# Fitting a nanobody to an acidic patch on naphthalene 1,2-dioxygenase

A protein surface that mixes carboxylates with small hydrophobic groups poses an awkward problem. A binder has to cover the greasy parts, yet every acid or backbone group it pulls away from water needs a new partner. The site studied here, on naphthalene 1,2-dioxygenase from Pseudomonadota, is such a surface.

The target sequence, possibly just one domain of the enzyme: MSQPTAQKPKRWQYLIDVASLEPNDATPVELGNRVMAVYDTNEGIFVSDARCTHAGANLCDGYFDGKYIECPLHQGLFDATTGKAVAAPVTRNLRLYENRTVDGKLQILV

The starting nanobody: QVQLVESGGGLVQPGRSLRLSCAASGYTRPIKYMAWYRQAPGKQRELVASIYATGYTNYADSVKGRFTISRDNGKNTVYLQMNSLKPEDTAVYYCNVNLLDYWGQGTQVTVSS

Structure prediction before any mutation:
Amino acid sequence: MSQPTAQKPKRWQYLIDVASLEPNDATPVELGNRVMAVYDTNEGIFVSDARCTHAGANLCDGYFDGKYIECPLHQGLFDATTGKAVAAPVTRNLRLYENRTVDGKLQILV
Amino acid sequence: QVQLVESGGGLVQPGRSLRLSCAASGYTRPIKYMAWYRQAPGKQRELVASIYATGYTNYADSVKGRFTISRDNGKNTVYLQMNSLKPEDTAVYYCNVNLLDYWGQGTQVTVSS
Repeated sequence: MSQPTAQKPKRWQYLIDVASLEPNDATPVELGNRVMAVYDTNEGIFVSDARCTHAGANLCDGYFDGKYIECPLHQGLFDATTGKAVAAPVTRNLRLYENRTVDGKLQILV
Repeated sequence: QVQLVESGGGLVQPGRSLRLSCAASGYTRPIKYMAWYRQAPGKQRELVASIYATGYTNYADSVKGRFTISRDNGKNTVYLQMNSLKPEDTAVYYCNVNLLDYWGQGTQVTVSS
């Protein structure tokens, strides 16, 4: 008995117009049943799930210094440009989604 | 703790207008996003309109051209002007801030002859 094992092809999904983003901050964006965090940094735009990996708080409600996003619940810290957990209590990294901007429209590869 | 208070609902005839308002209190962080959702009996809550602090707005296809979202940043208040109301607009309307999982009691809108 055989089954196809091919991974479903990823595609570019529209997320938000770049002009809607809060400058130098994290902007919450709805995508279906999910909430994404879009970080406007001095290194560019980065995108993760908004849900903190420790306790599920919305990261967009946390303090952002332009590179690091603090989880609002227990003050764990992530590097928004890499997704890495950098301060306790967080230990699991955020997933960053590959992104691009086409005609002012931010898209992520999902 | 944040409190969301929706108001302005009522019973109206098709083709009439209503204006909803929602005040957010007890919330001390920047409000970057405000929105209206609605839920009819037996259905999931759905987005109606949203507005970002930058001024950008989005609308469900079913309400484009009839509804207008606006906000007063000085009062942390969001409004929904609902024109040309249809029976299909009948629902409890809820506001939301920053896509947080906090919901008020909502305000009932009933469009019926």

Nothing here was measured; all structures and effects are predictions. Residues are numbered sequentially along each chain, not by an antibody scheme.

The nanobody's CDR1 loop met the target's D25 and D61, while CDR2 lay against I16, S20 and T27. CDR3 covered the target's P28 to E30, V35 and N58, and the binder's framework Y37 hydrogen-bonded to E30. A script chose the edits, making each on the incumbent, the best design so far.

## Around the three loops

The first mutant carried R29K in CDR1, where the arginine had packed against the target's D61 and hydrogen-bonded to its backbone. Predicted binding weakened relative to the starting design. The lysine kept the packing but lost the hydrogen bond, which a new bond from the binder's N98 to D61 apparently did not make up for.

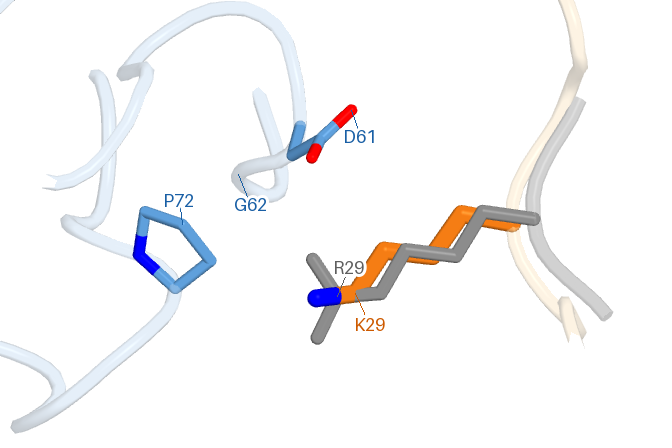
R29K beside the target's D61, G62 and P72, with the old side chain in gray, the new one in orange and target residues in blue. Only one of the repeated predictions is pictured each time, with dashes for its possible hydrogen bonds; a bond that most other predictions lack is treated as absent in the text.

A53L enlarged a CDR2 alanine that only grazed the target's E22. The model suggested that recognition was essentially unaffected. Leucine also just brushed E22, so its bulk probably had little to cover. Around the target's D61, the binder's N98 gained a hydrogen bond, while Y27 lost one and R29 lost its packing.

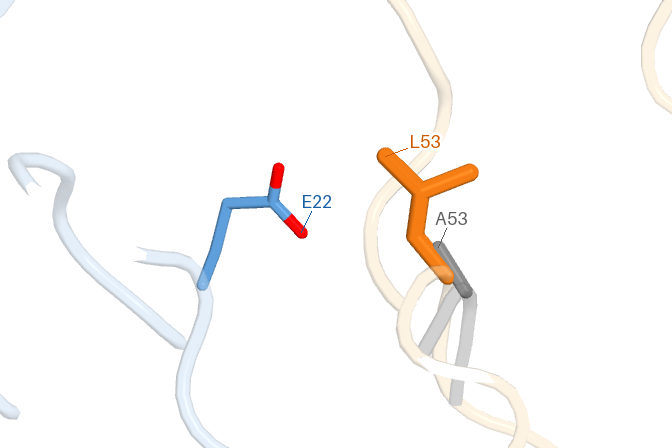
A53L near the target's E22.

L100E replaced a CDR3 leucine that rested on the target's N58. This mutant was expected to lose a great deal of affinity, and the model could not place it reliably. With no trustworthy contacts to inspect, repulsion from the target's nearby D61 remained a plausible guess.

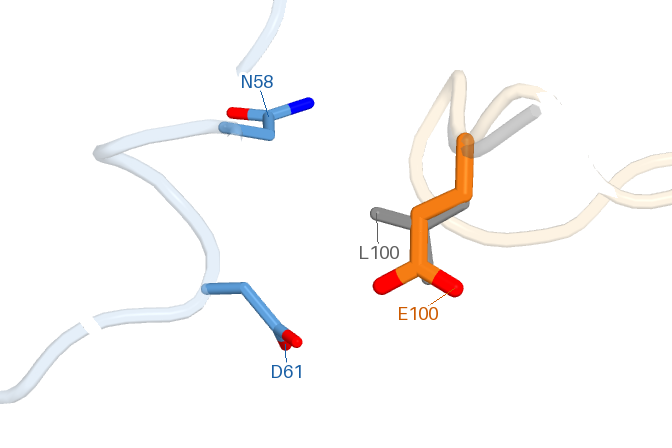
L100E laid onto the earlier design's pose, with the target's N58 and D61.

Y56G removed a CDR2 tyrosine ring that lay against the target's S20. Per the model, binding moved sharply upward, and this mutant became the incumbent. Glycine hardly reached S20, so no new contact explained the gain. The ring may have crowded the target's short helix, or glycine may have let the loop settle more comfortably.

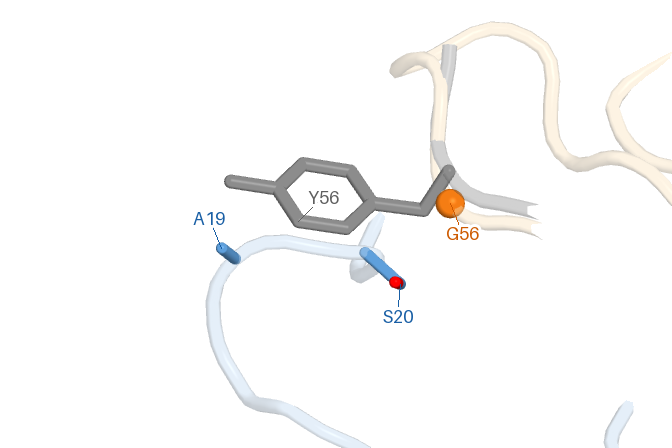
Y56G beside the target's A19 and S20.

T28D put an acid at a CDR1 position with no lasting contact to the target. The edit left predicted affinity about where it was. The aspartate found no partner either, and presumably sat far enough from the target's acids to be tolerated.

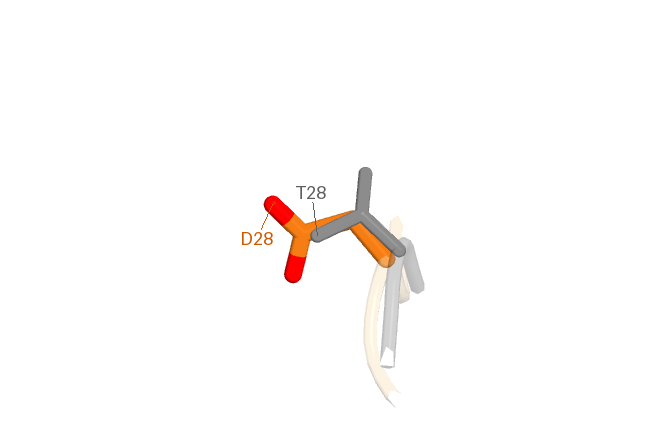
T28D, with no target residue near enough to draw.

Y52N changed a CDR2 tyrosine that packed against the target's I16, S20 and T27 and hydrogen-bonded to the backbone of P28. With asparagine in place, predicted binding fell steeply, and no dependable pose emerged. The short amide probably could neither cover that patch nor reach the backbone.

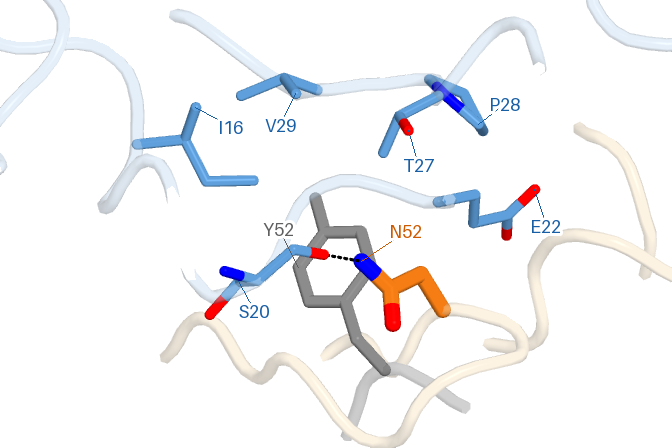
Y52N with the target's I16, S20, T27 and P28.

R29K then returned, now alongside Y56G, with the arginine still packed on the target's D61 and bonded to its backbone. This time the binding prediction was roughly unchanged from the incumbent's. Lysine retained both contacts, suggesting that the backbone bond mattered more than which cation supplied it. Arginine stayed.

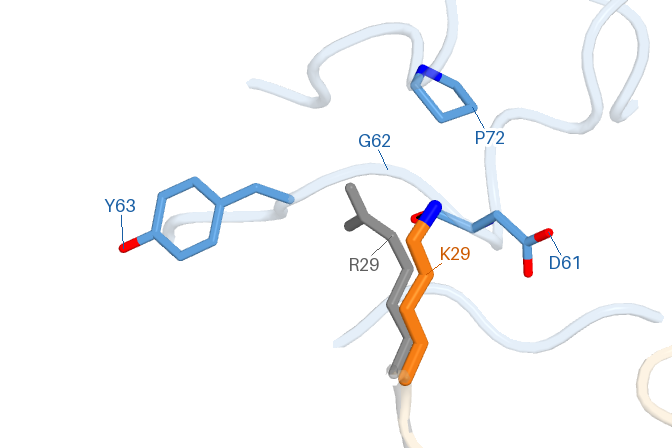
R29K in the Y56G background, near the target's D61, G62 and Y63.

## Along the strand and the acids beside it

Y33V shrank a CDR1 tyrosine that only skimmed the target's P28 and E30. The model suggested that this enhanced recognition, and the mutant became the incumbent, carrying Y56G with it. Valine merely brushed P28, but the binder's framework L47 now packed against E30. Removing the ring may have let that face of the nanobody sit closer.

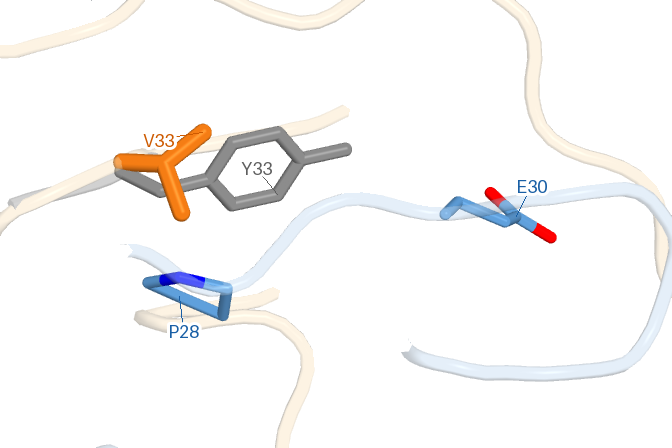
Y33V near the target's P28 and E30.

L100T changed the CDR3 leucine, which by now lay against both N58 and D61 of the target. The mutant was expected to lose affinity. Threonine made only glancing contact with either residue, probably because it was too short to fill the space.

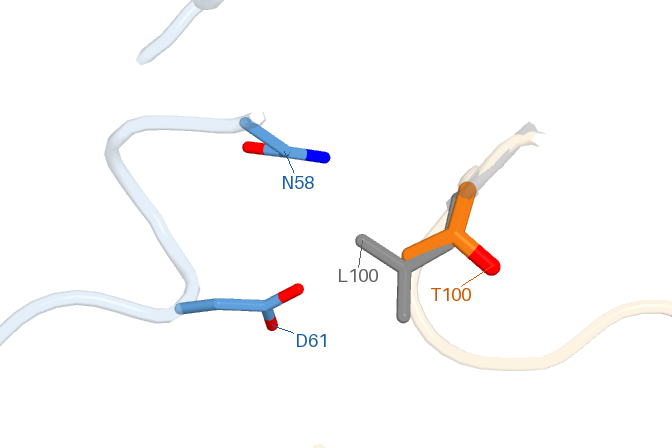
L100T with the target's N58 and D61.

K32H altered a busy CDR1 lysine. It formed a salt bridge with the target's D25, hydrogen-bonded to the backbone of A26 and C60, and packed on E22 and P28. Per the model, binding moved far downward. Histidine bonded to E22 and packed on D25 and P28, but the salt bridge and backbone bonds vanished, as did the packing of the binder's Y37 on E30. A short, mostly neutral ring seemed a poor substitute for an ammonium group on a long tether.

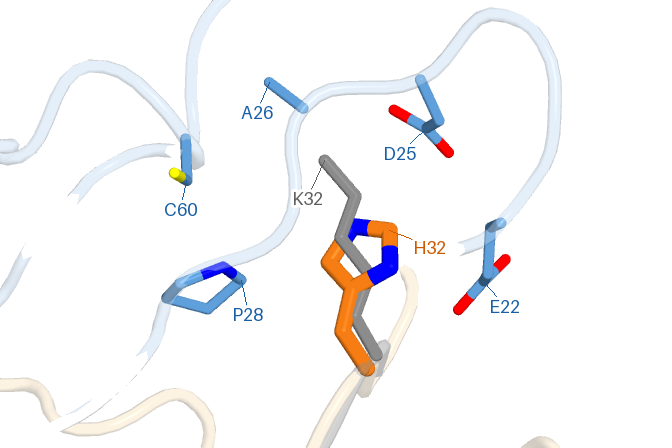
K32H among the target's E22, D25, A26, P28 and C60.

## The patch under CDR2

Y52R swapped the tyrosine covering the target's I16, S20 and T27 for a long cation. The edit severely compromised predicted affinity. Arginine preserved the bond to the P28 backbone and the packing on I16, but let go of S20 and T27, and the binder's Y37 lost its bond to E30. Reaching the backbone was apparently not enough without the ring's broad face.

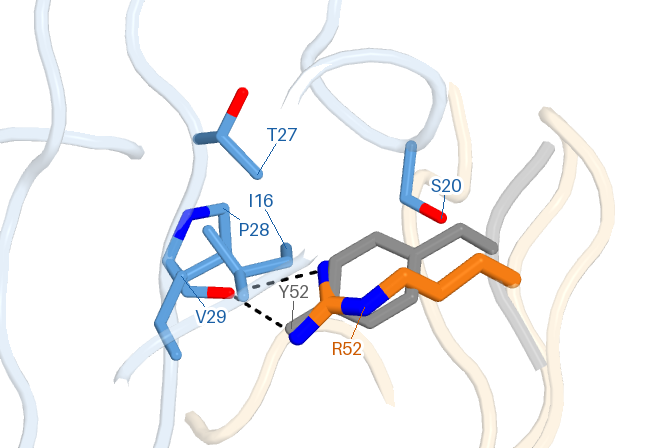
Y52R with the target's I16, S20, T27 and P28.

Y52P put proline in place of the same tyrosine, over the same patch. With this edit, predicted binding dropped heavily, and the model settled on no credible arrangement. Proline offers neither a broad ring nor a hydrogen-bond donor, and it may also have distorted the start of CDR2.

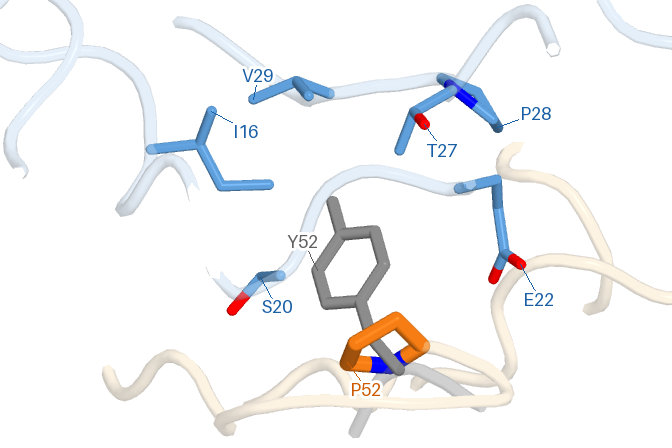
Y52P beside the target's I16, S20, T27 and P28.

## The neighbourhood of the target's D61

N98D charged a CDR3 asparagine that lightly touched the target's P28, N58 and D61. Predicted binding was much weaker than the incumbent's. The new carboxylate sat close to D61, and since the side chain had hardly changed in size, repulsion was the likely cause. The binder's Y37 also lost its hold on E30, and K32 its packing on E22.

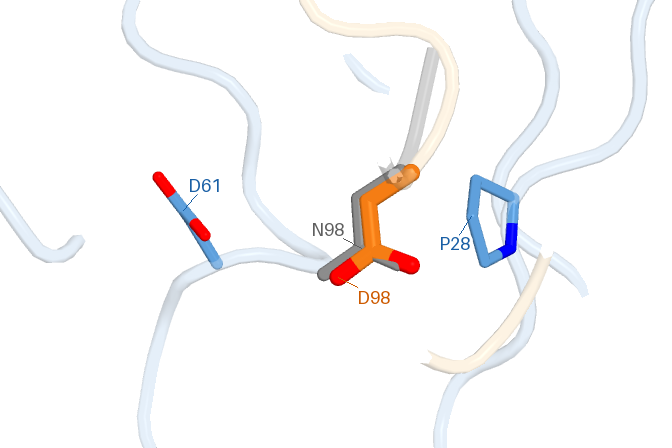
N98D near the target's P28 and D61.

L100M exchanged the leucine on the target's N58 and D61 for another hydrophobic residue. The model suggested that this hindered recognition. Methionine barely met either partner, and the binder's K32 slipped off E22. Together with the threonine result, this pointed to a preference for leucine's particular size and branching.

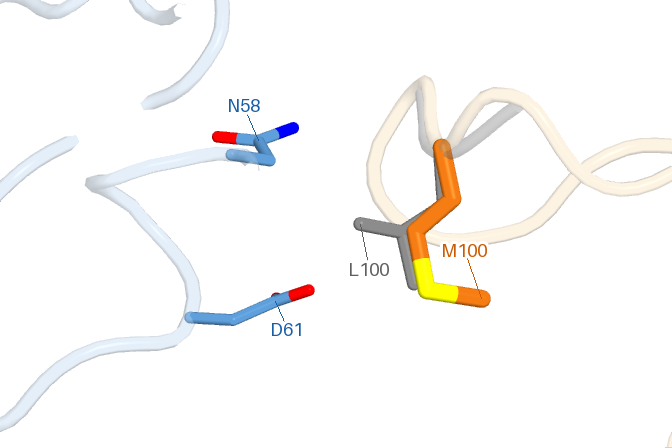
L100M with the target's N58 and D61.

R29I replaced the CDR1 arginine, which in this incumbent formed a salt bridge with the target's D61 as well as its packing and backbone bond. The mutant was expected to lose much of its affinity. Isoleucine kept only the packing, and the binder's Y27 lost its own bond to D61. As with lysine, the outcome seemed to follow the polar contacts.

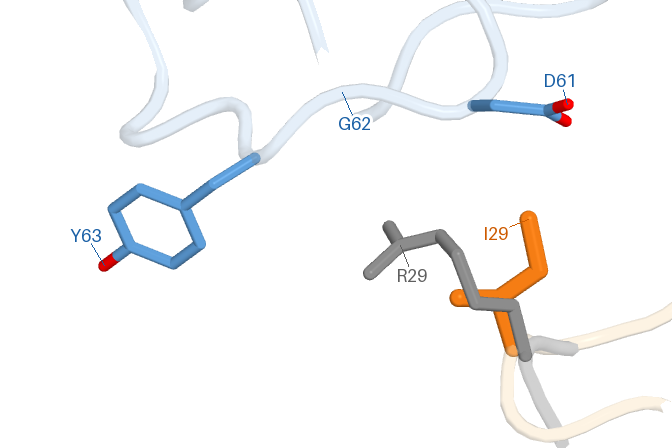
R29I beside the target's D61, G62 and Y63.

T28I changed the neighbouring binder threonine, which still had no steady target partner. Per the model, binding moved a long way downward. Isoleucine made no stable contact either, so the interface offered no explanation. Since aspartate had been tolerated earlier, the loop's shape may depend on a small polar residue here.

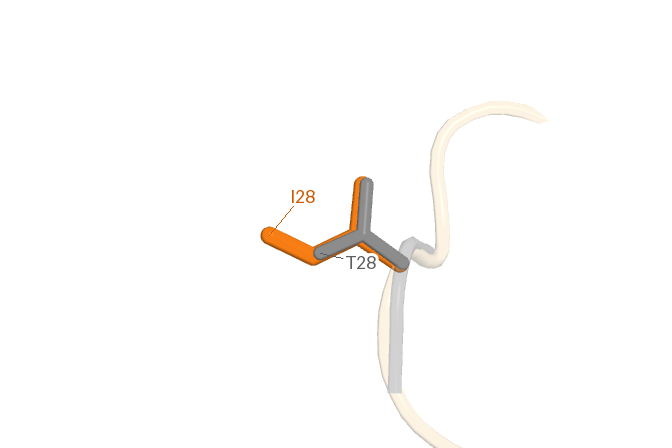
T28I, with no target residue within drawing range.

## The helix, the strand and the acidic loop

T54K lengthened a CDR2 threonine that packed on the target's S20 and hydrogen-bonded to its backbone. The edit largely spared predicted affinity, and the incumbent stayed. Lysine kept the packing but not the bond, and the binder's Y37 lost contact with E30. Either those contacts were dispensable or the added charge compensated on this acidic surface.

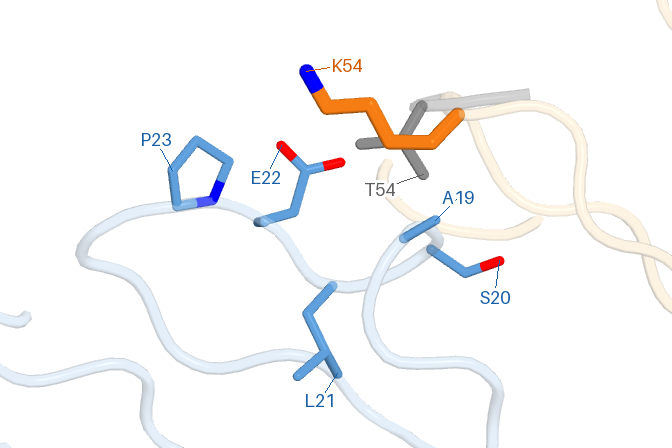
T54K alongside the target's A19 to P23.

L99W enlarged the CDR3 leucine lying across the target's P28, V29, E30 and V35. With tryptophan in place, predicted binding fell. The indole kept that packing and added a bond to the P28 backbone, but the binder's Y37 and L47 both came away from E30. Its bulk may have propped the framework off the target.

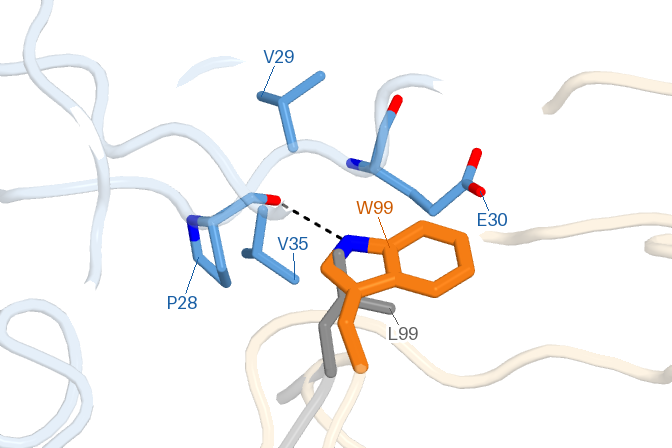
L99W over the target's P28, V29, E30 and V35.

K32R kept the positive charge of the lysine that bridged to the target's D25, bonded to the A26 and C60 backbone, and packed on E22 and P28. Predicted binding was greatly weakened. Arginine retained all of this except the E22 packing, while the binder's Y37 lost E30. Those losses hardly explained so large a drop, though the broad guanidinium may have fitted poorly where lysine's compact tip had sat.

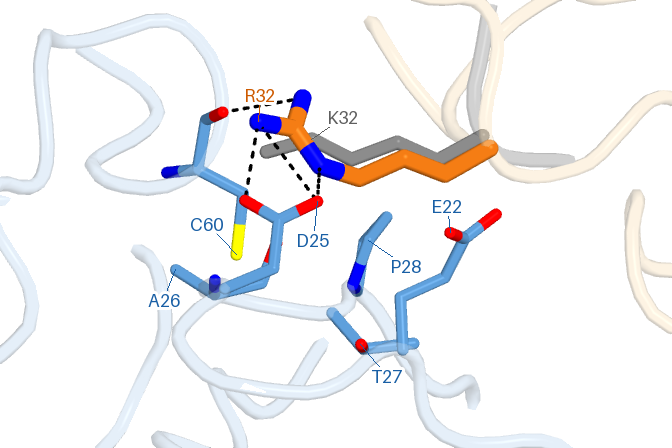
K32R among the target's E22, D25, A26, P28 and C60.

## What this target wants

The best design combined Y56G and Y33V. It was predicted to bind far better than the starting nanobody, with a confidently modelled interface.

Its sequence: QVQLVESGGGLVQPGRSLRLSCAASGYTRPIKVMAWYRQAPGKQRELVASIYATGGTNYADSVKGRFTISRDNGKNTVYLQMNSLKPEDTAVYYCNVNLLDYWGQGTQVTVSS

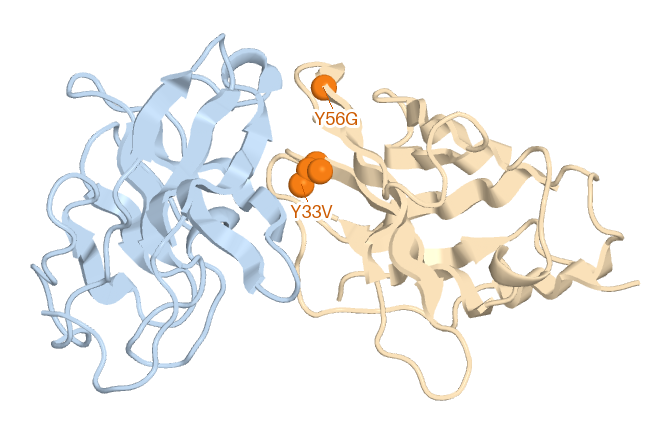
The final complex, with the target in pale blue, the binder in pale orange and the edited positions, Y33V and Y56G, as orange spheres.

The predictions favored a few closely fitted anchors on the binder. Position 32 needed lysine to meet the target's D25 and nearby backbone. Position 29 needed a cation that could bond to the backbone of the target's D61, with arginine more dependable than lysine. Position 52 needed tyrosine's ring and hydroxyl over the target's I16, S20, T27 and P28. Leucine suited both 99, on the target's strand, and 100, against N58 and D61. The binder's Y27 on D61, and its Y37 and L47 on E30, supported these anchors but were never edited.

Beside the anchors, the predictions favored smaller side chains, with glycine at 56 and valine at 33 replacing tyrosines, while 53 and 54 tolerated the changes tried. They argued against acids at 98 or 100, close to the target's D61, against tryptophan's bulk at 99, and against isoleucine at 28, even though that position had no steady contact with the target.